Biochemist: The target, head-closure protein, has a phenylalanine in a loop near its N-terminus, with side chains from two helices of our starting minibinder gathered around it.

The target sequence is MTGFIDFASDFADMMIKHKGLRYCASTKDADGRSIPSASREFTFKGTHPQPAGQNDLRMLAEGSTPSSAIVIHSVQKLNITDNGKKGDVVIWDCEKYIVVQSNRRTGHHRNLLRKVQAGE

The starting binder is DFLENVRDIRDIYRHRFERVAKKKKKNVKKEMEDLFSRFEKAAKDLVKKGGSEKDKKKFIKNMKKEYKKFLKKIQ

Structure prediction before any mutation:
Amino acid sequence: MTGFIDFASDFADMMIKHKGLRYCASTKDADGRSIPSASREFTFKGTHPQPAGQNDLRMLAEGSTPSSAIVIHSVQKLNITDNGKKGDVVIWDCEKYIVVQSNRRTGHHRNLLRKVQAGE
Amino acid sequence: DFLENVRDIRDIYRHRFERVAKKKKKNVKKEMEDLFSRFEKAAKDLVKKGGSEKDKKKFIKNMKKEYKKFLKKIQ
């Protein structure tokens, strides 16, 4: 750990075990329709979810509310949606949140997540 | 990414302070935000003066110490 903080050590008492879903790349059937991607469960340690800030909400769809987005800080890198591979989903408080931004810091990541919409 | 770390630490502690204050039914918002504002300003000044990496690490260490003191005060 060579950053400004030792995140795991300094925030150990604020870390909780999170459950997530990590997806395989999507595939297509013979007609070109997308086949639902398989997922696997994983766990990671991260801070207790906190409401997204005003700057975070401006990066989301118009009309987003603090209740629709959370921030989790983690040592482990979380995946965002890239080239047809669905980003990581975090299960929290009986809701699913998909990672929309993961900003790398030295020694940790700041992850912005939004609620998964119906039909996603 | 000194300022980004200052702000991440602030946001983590802000959330913790708000949860503790709610449990204790205390209003700490003004005092808490004044504390964060003083450290944000000081962090920006350190960058403007060309502070070393050693200075920045010391700043963060002191900032965390003060946030821990505040946490104990409101518990």

What else makes up the site?

Structural biologist: That residue is target F4, met by binder helices 1 and 3. Helix 1 also lies across the target's nonpolar I5, F7, F11 and M14, and reaches its polar H48, Q50, R105 and H108. All structures and outcomes here are computed, not measured. Each trial is compared with the best binder so far, the working design.

Biochemist: What happens with D1→P/E4→D?

Structural biologist: The ranking is about level, so the working design stays. Proline gives up the hydrogen bonds to target T106, and binder R16 loses its salt bridge to target D13. The new aspartate forms one with target R105, which may compensate.

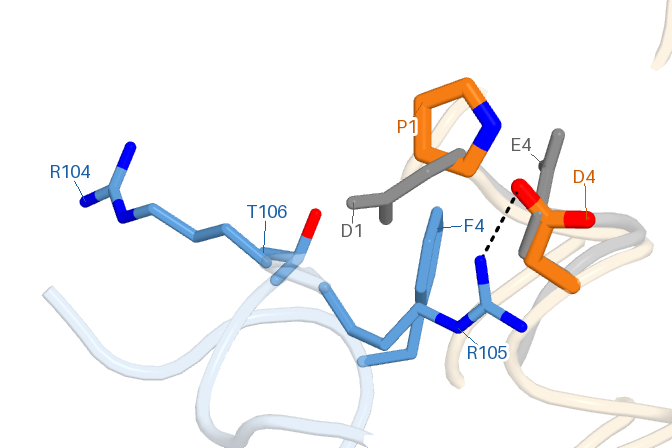
D1→P/E4→D beside target F4, R105 and T106, with old side chains gray, new ones orange and target residues blue. Only one of the repeated predictions is pictured each time, with dashes for its possible hydrogen bonds; the text counts only contacts that most of the models share.

Biochemist: And I9→T/H15→N?

Structural biologist: That ranks better, and both replacements are kept. Threonine still touches target F11, while binder N5 picks up the contact with target I5. Asparagine 15 hydrogen-bonds to the backbone of target H48 and P49, where histidine used the H48 side chain and P49 backbone. A compact amide may suit that loop, though either replacement could be responsible.

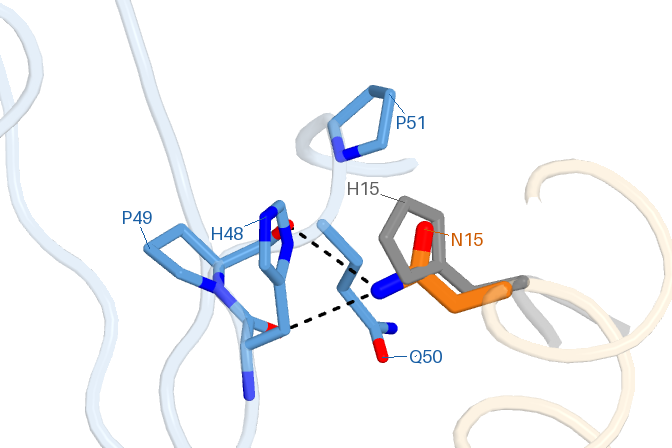
H15→N beside target H48, P49 and Q50.

Biochemist: How does N15→Q/K56→L fare?

Structural biologist: It ranks far worse. Glutamine keeps the backbone hydrogen bonds and adds contact with target H48, while leucine rests on target F4 as lysine did. Binder E53 leaves F4, but the contacts hardly explain so large a drop.

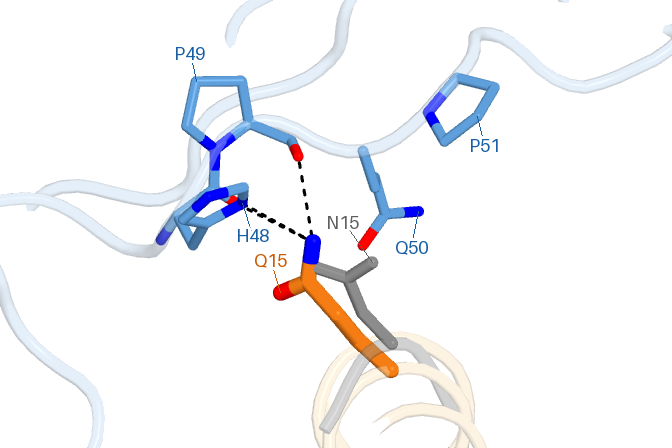
N15→Q with target H48, P49 and Q50.

Biochemist: What about R19→N/K56→M?

Structural biologist: The modelled interface deteriorates sharply. Arginine lay against target H48, and asparagine, probably too short, finds no lasting partner. Methionine still meets target F4, although losing the lysine may also matter.

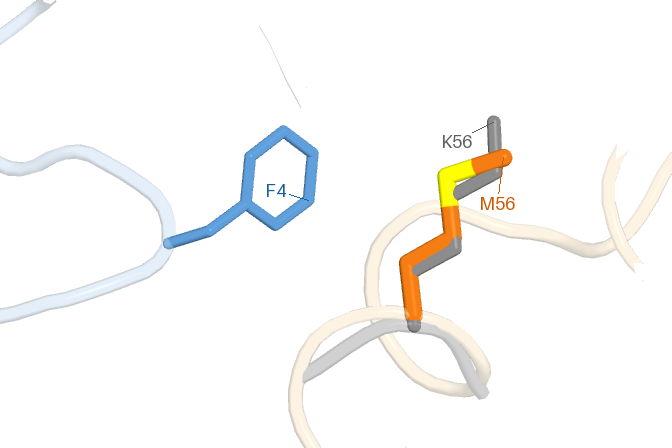
K56→M next to target F4.

Biochemist: What comes of N5→D/R16→K?

Structural biologist: The modelled interface improves, and this becomes the working design. Aspartate keeps the packing on target F4 and I5 and adds a hydrogen bond to the F4 backbone; carboxylates are good acceptors for exposed backbone NH groups. Lysine stays on target M14 without arginine's salt bridge to target D13. Elsewhere, binder E4 gains a salt bridge to target R105, and binder D1 loses a hydrogen bond to target T106. The gains plausibly outweigh the losses, but neither replacement is tested alone.

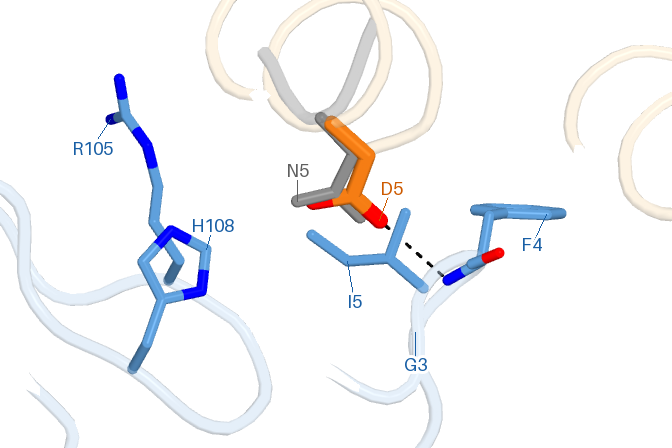
N5→D among target G3, F4 and I5.

Biochemist: And Y13→A/R19→W?

Structural biologist: It ranks far worse, and the binder cannot be placed reliably on the target. Tyrosine had covered target F11 and M14, and arginine target H48. Alanine may leave that nonpolar surface bare, and rigid tryptophan may fit poorly where a flexible chain lay.

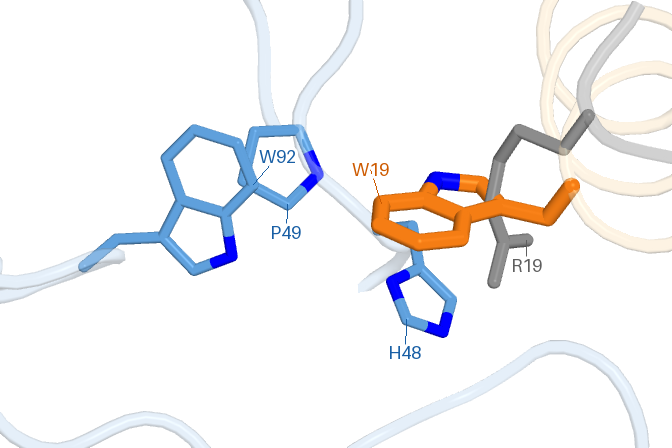
R19→W near target H48, P49 and W92.

Biochemist: Where does D8→Y/R19→L/I60→L land?

Structural biologist: Far worse in the ranking, with no dependable model of the complex. Binder D8 had paired with target R105 and hydrogen-bonded to target H108, and tyrosine lacks its charge. That is one suspect, but the binder's partners for target H48, F4 and I5 change too.

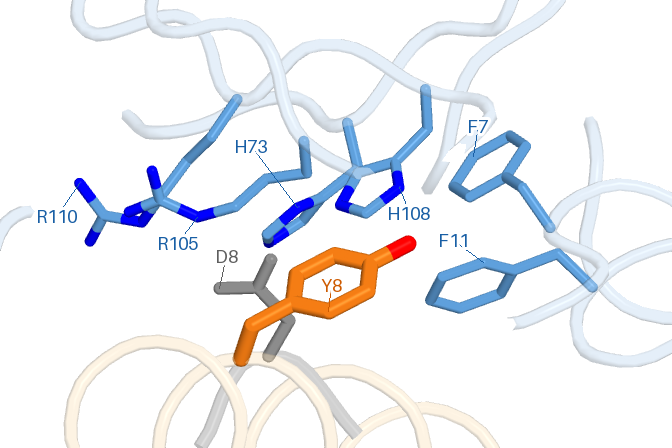
D8→Y amid target H73, R105 and H108.

Biochemist: What does D5→L/N15→E/S37→D do?

Structural biologist: The design ranks worse. Leucine keeps the packing at position 5, but its side chain cannot hydrogen-bond to the target F4 backbone. Glutamate bonds to the target H48 side chain instead of the loop's backbone, and binder I60 slips off target F4. Position 37, in helix 2, has no stable target contact either way, so I suspect the lost backbone bonds.

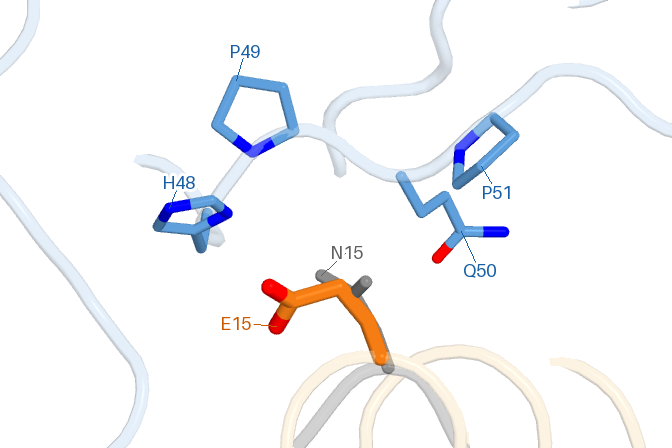
N15→E facing target H48, P49 and Q50.

Biochemist: How about F2→W/R19→T/E53→L?

Structural biologist: The modelled interface deteriorates greatly. Tryptophan and leucine touch target F4 like their predecessors, but binder D5 loses both its packing and its hydrogen bond there. Threonine also abandons target H48. Either loss could contribute.

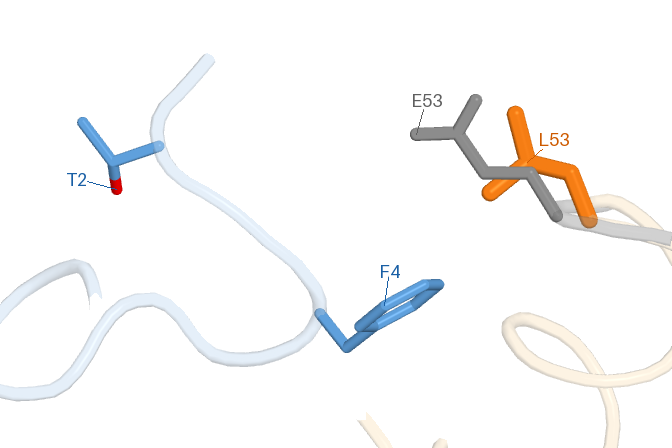
E53→L beside target T2 and F4.

Biochemist: And the trial with Y13→M/R19→K?

Structural biologist: That one ranks far worse. Methionine holds target M14 but misses target F11, suggesting the aromatic ring spans this patch better. Lysine stays on target H48 and adds a hydrogen bond, yet binder N15 lets go of target P49 and Q50.

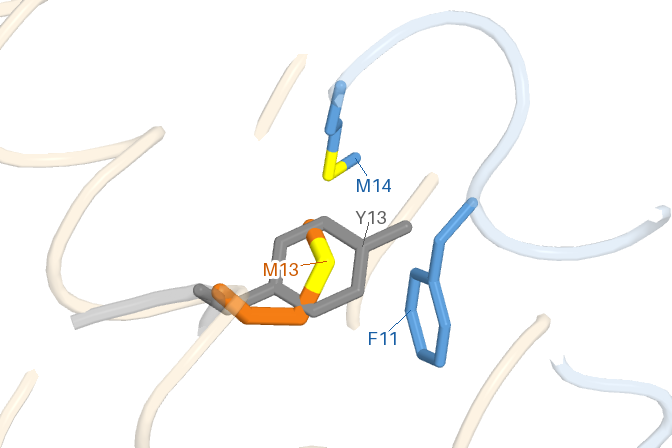
Y13→M with target F11 and M14.

Biochemist: What happens with E4→I/R19→K?

Structural biologist: It ranks worse. Isoleucine leans on target R105 but cannot replace glutamate's salt bridge, while lysine again bonds to target H48. Binder D8 also loses its hydrogen bond to target H108, and binder I12 its contact with target F7, so the cost may be spread along the helix.

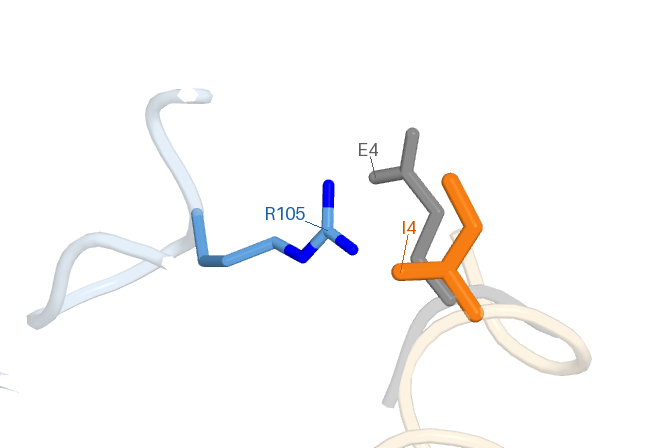
E4→I next to target R105.

Biochemist: And D8→Q/T9→M?

Structural biologist: A large deterioration of the modelled interface follows. Glutamine keeps the hydrogen bond to target H108 but loses the R105 salt bridge and H73 packing. Binder E4 and I12 also lose packing on target R105 and T47, respectively. Methionine reaches target I5 as well as F11, apparently too little compensation.

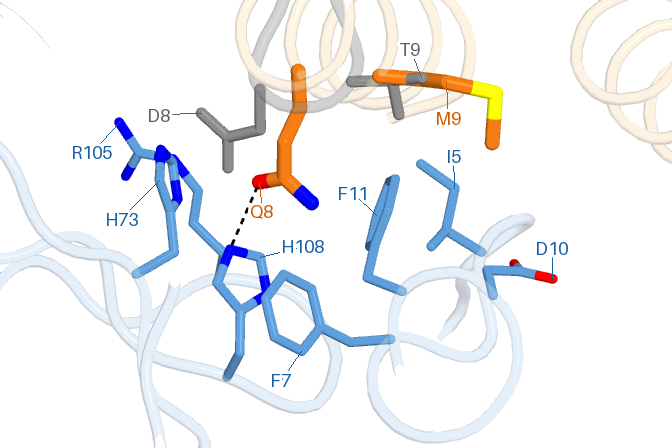
D8→Q/T9→M among target I5, F11, H73, R105 and H108.

Biochemist: How does D1→S/M63→A/K64→M fare?

Structural biologist: It ranks better, and all three replacements enter the working design. In helix 3, lysine 64 had a salt bridge with target D10. Methionine still touches D10 and extends onto target I5 and F11, while binder I12 gains target M14. Position 1 only grazes target F4, and position 63 has no persistent contact, before or after. Wider nonpolar coverage is a reasonable explanation, though the trial doesn't isolate it.

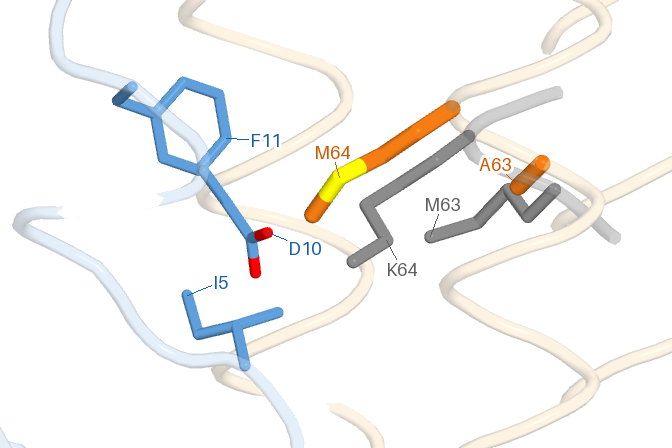
K64→M/M63→A near target I5, D10 and F11.

Biochemist: What about E4→D/D8→Q?

Structural biologist: The modelled interface deteriorates markedly. The shorter aspartate loses target R105, and glutamine keeps target H73 and H108 but has no charge to pair with R105. A new salt bridge from binder K61 to target D10 seems not to make up for this.

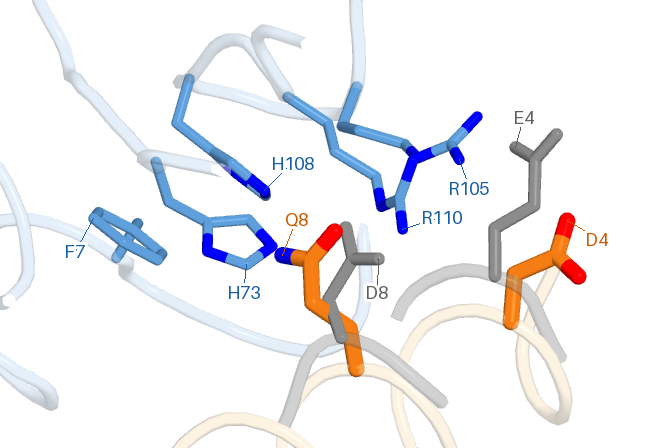
E4→D/D8→Q with target H73, R105 and H108.

Biochemist: What comes of F2→V/D5→A/I12→Q?

Structural biologist: This ranks far worse, and the binder's placement becomes uncertain. Binder I12 sat centrally, against target F7, F11, M14, T47 and H73, where burying an amide is probably costly. The other replacements shrink side chains that met target F4, so the blame may be shared.

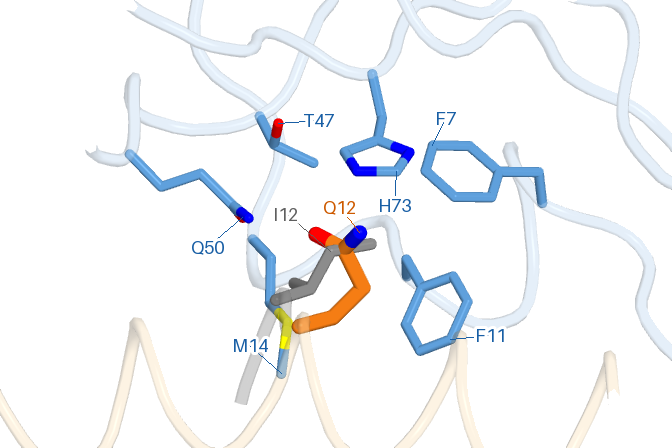
I12→Q amid target F7, F11, M14, T47 and H73.

Biochemist: And E4→F/Y13→E/R19→K?

Structural biologist: It too ranks far worse, with no trustworthy bound arrangement. Judging from the old contacts, it removes a charge partner of target R105, puts a carboxylate by nonpolar target F11 and M14, and alters the side chain on target H48.

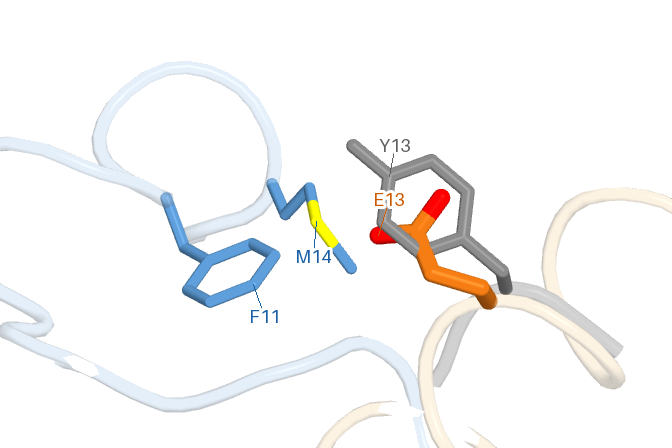
Y13→E beside target F11 and M14.

Biochemist: Where does T9→F/I12→L/I60→V land?

Structural biologist: Far worse in the ranking. Phenylalanine adds target I5 to the F11 contact, but leucine loses target M14, valine loses target I5, and binder R19 drops a hydrogen bond it had gained to target H48. All the new side chains are nonpolar, which suggests shape matters as well as hydrophobicity.

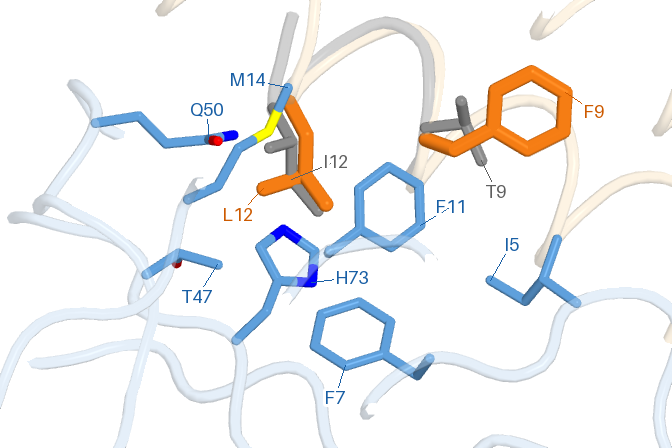
T9→F/I12→L among target I5, F7, F11 and M14.

Biochemist: What does E4→K/D8→A do?

Structural biologist: The modelled interface deteriorates severely. Both acids had paired with target R105. Now lysine brings a positive charge close to it, probably causing repulsion, and alanine makes no lasting contact. Binder E53 newly touches target T2, to little apparent effect.

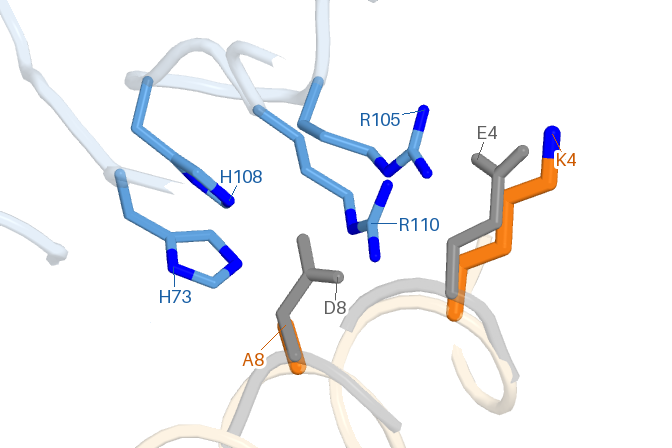
E4→K/D8→A near target H73, R105 and H108.

Biochemist: Which design is best overall?

Structural biologist: The one carrying D1→S/N5→D/I9→T/H15→N/R16→K/M63→A/K64→M. It ranks far better than the start, and its interface is predicted with confidence.

Its sequence is SFLEDVRDTRDIYRNKFERVAKKKKKNVKKEMEDLFSRFEKAAKDLVKKGGSEKDKKKFIKNAMKEYKKFLKKIQ

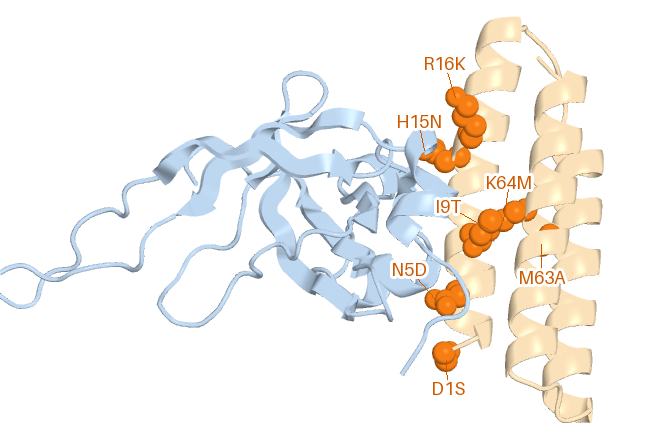
The whole final complex, with the target pale blue, the binder pale orange and side chains that differ from the start as orange spheres.

Biochemist: So what does this target want from a binder?

Structural biologist: The predictions favor a fitted nonpolar centre with specific polar partners around it, though the replacements came in groups, so individual roles are inferred. Centrally, binder I12 and aromatic Y13 together cover target F7, F11 and M14, with small T9 alongside and flexible M64 reaching target I5 and F11. Binder F2, E53, K56, K57 and I60 surround target F4.

At the edges, they favor acidic E4 and D8 facing target R105, and short hydrogen-bonding side chains against the target's loop backbones: binder D5 at F4, and binder N15 at H48 and P49. The long binder R19 lies on target H48, and every trial replacing it, or binder K56, ranks worse.

They argue against neutral or positive replacements for the acids facing target R105, polar side chains at binder positions 12 and 13, and longer ones at 15. Even similar residues, such as leucine for isoleucine or lysine for R19, should not be assumed interchangeable.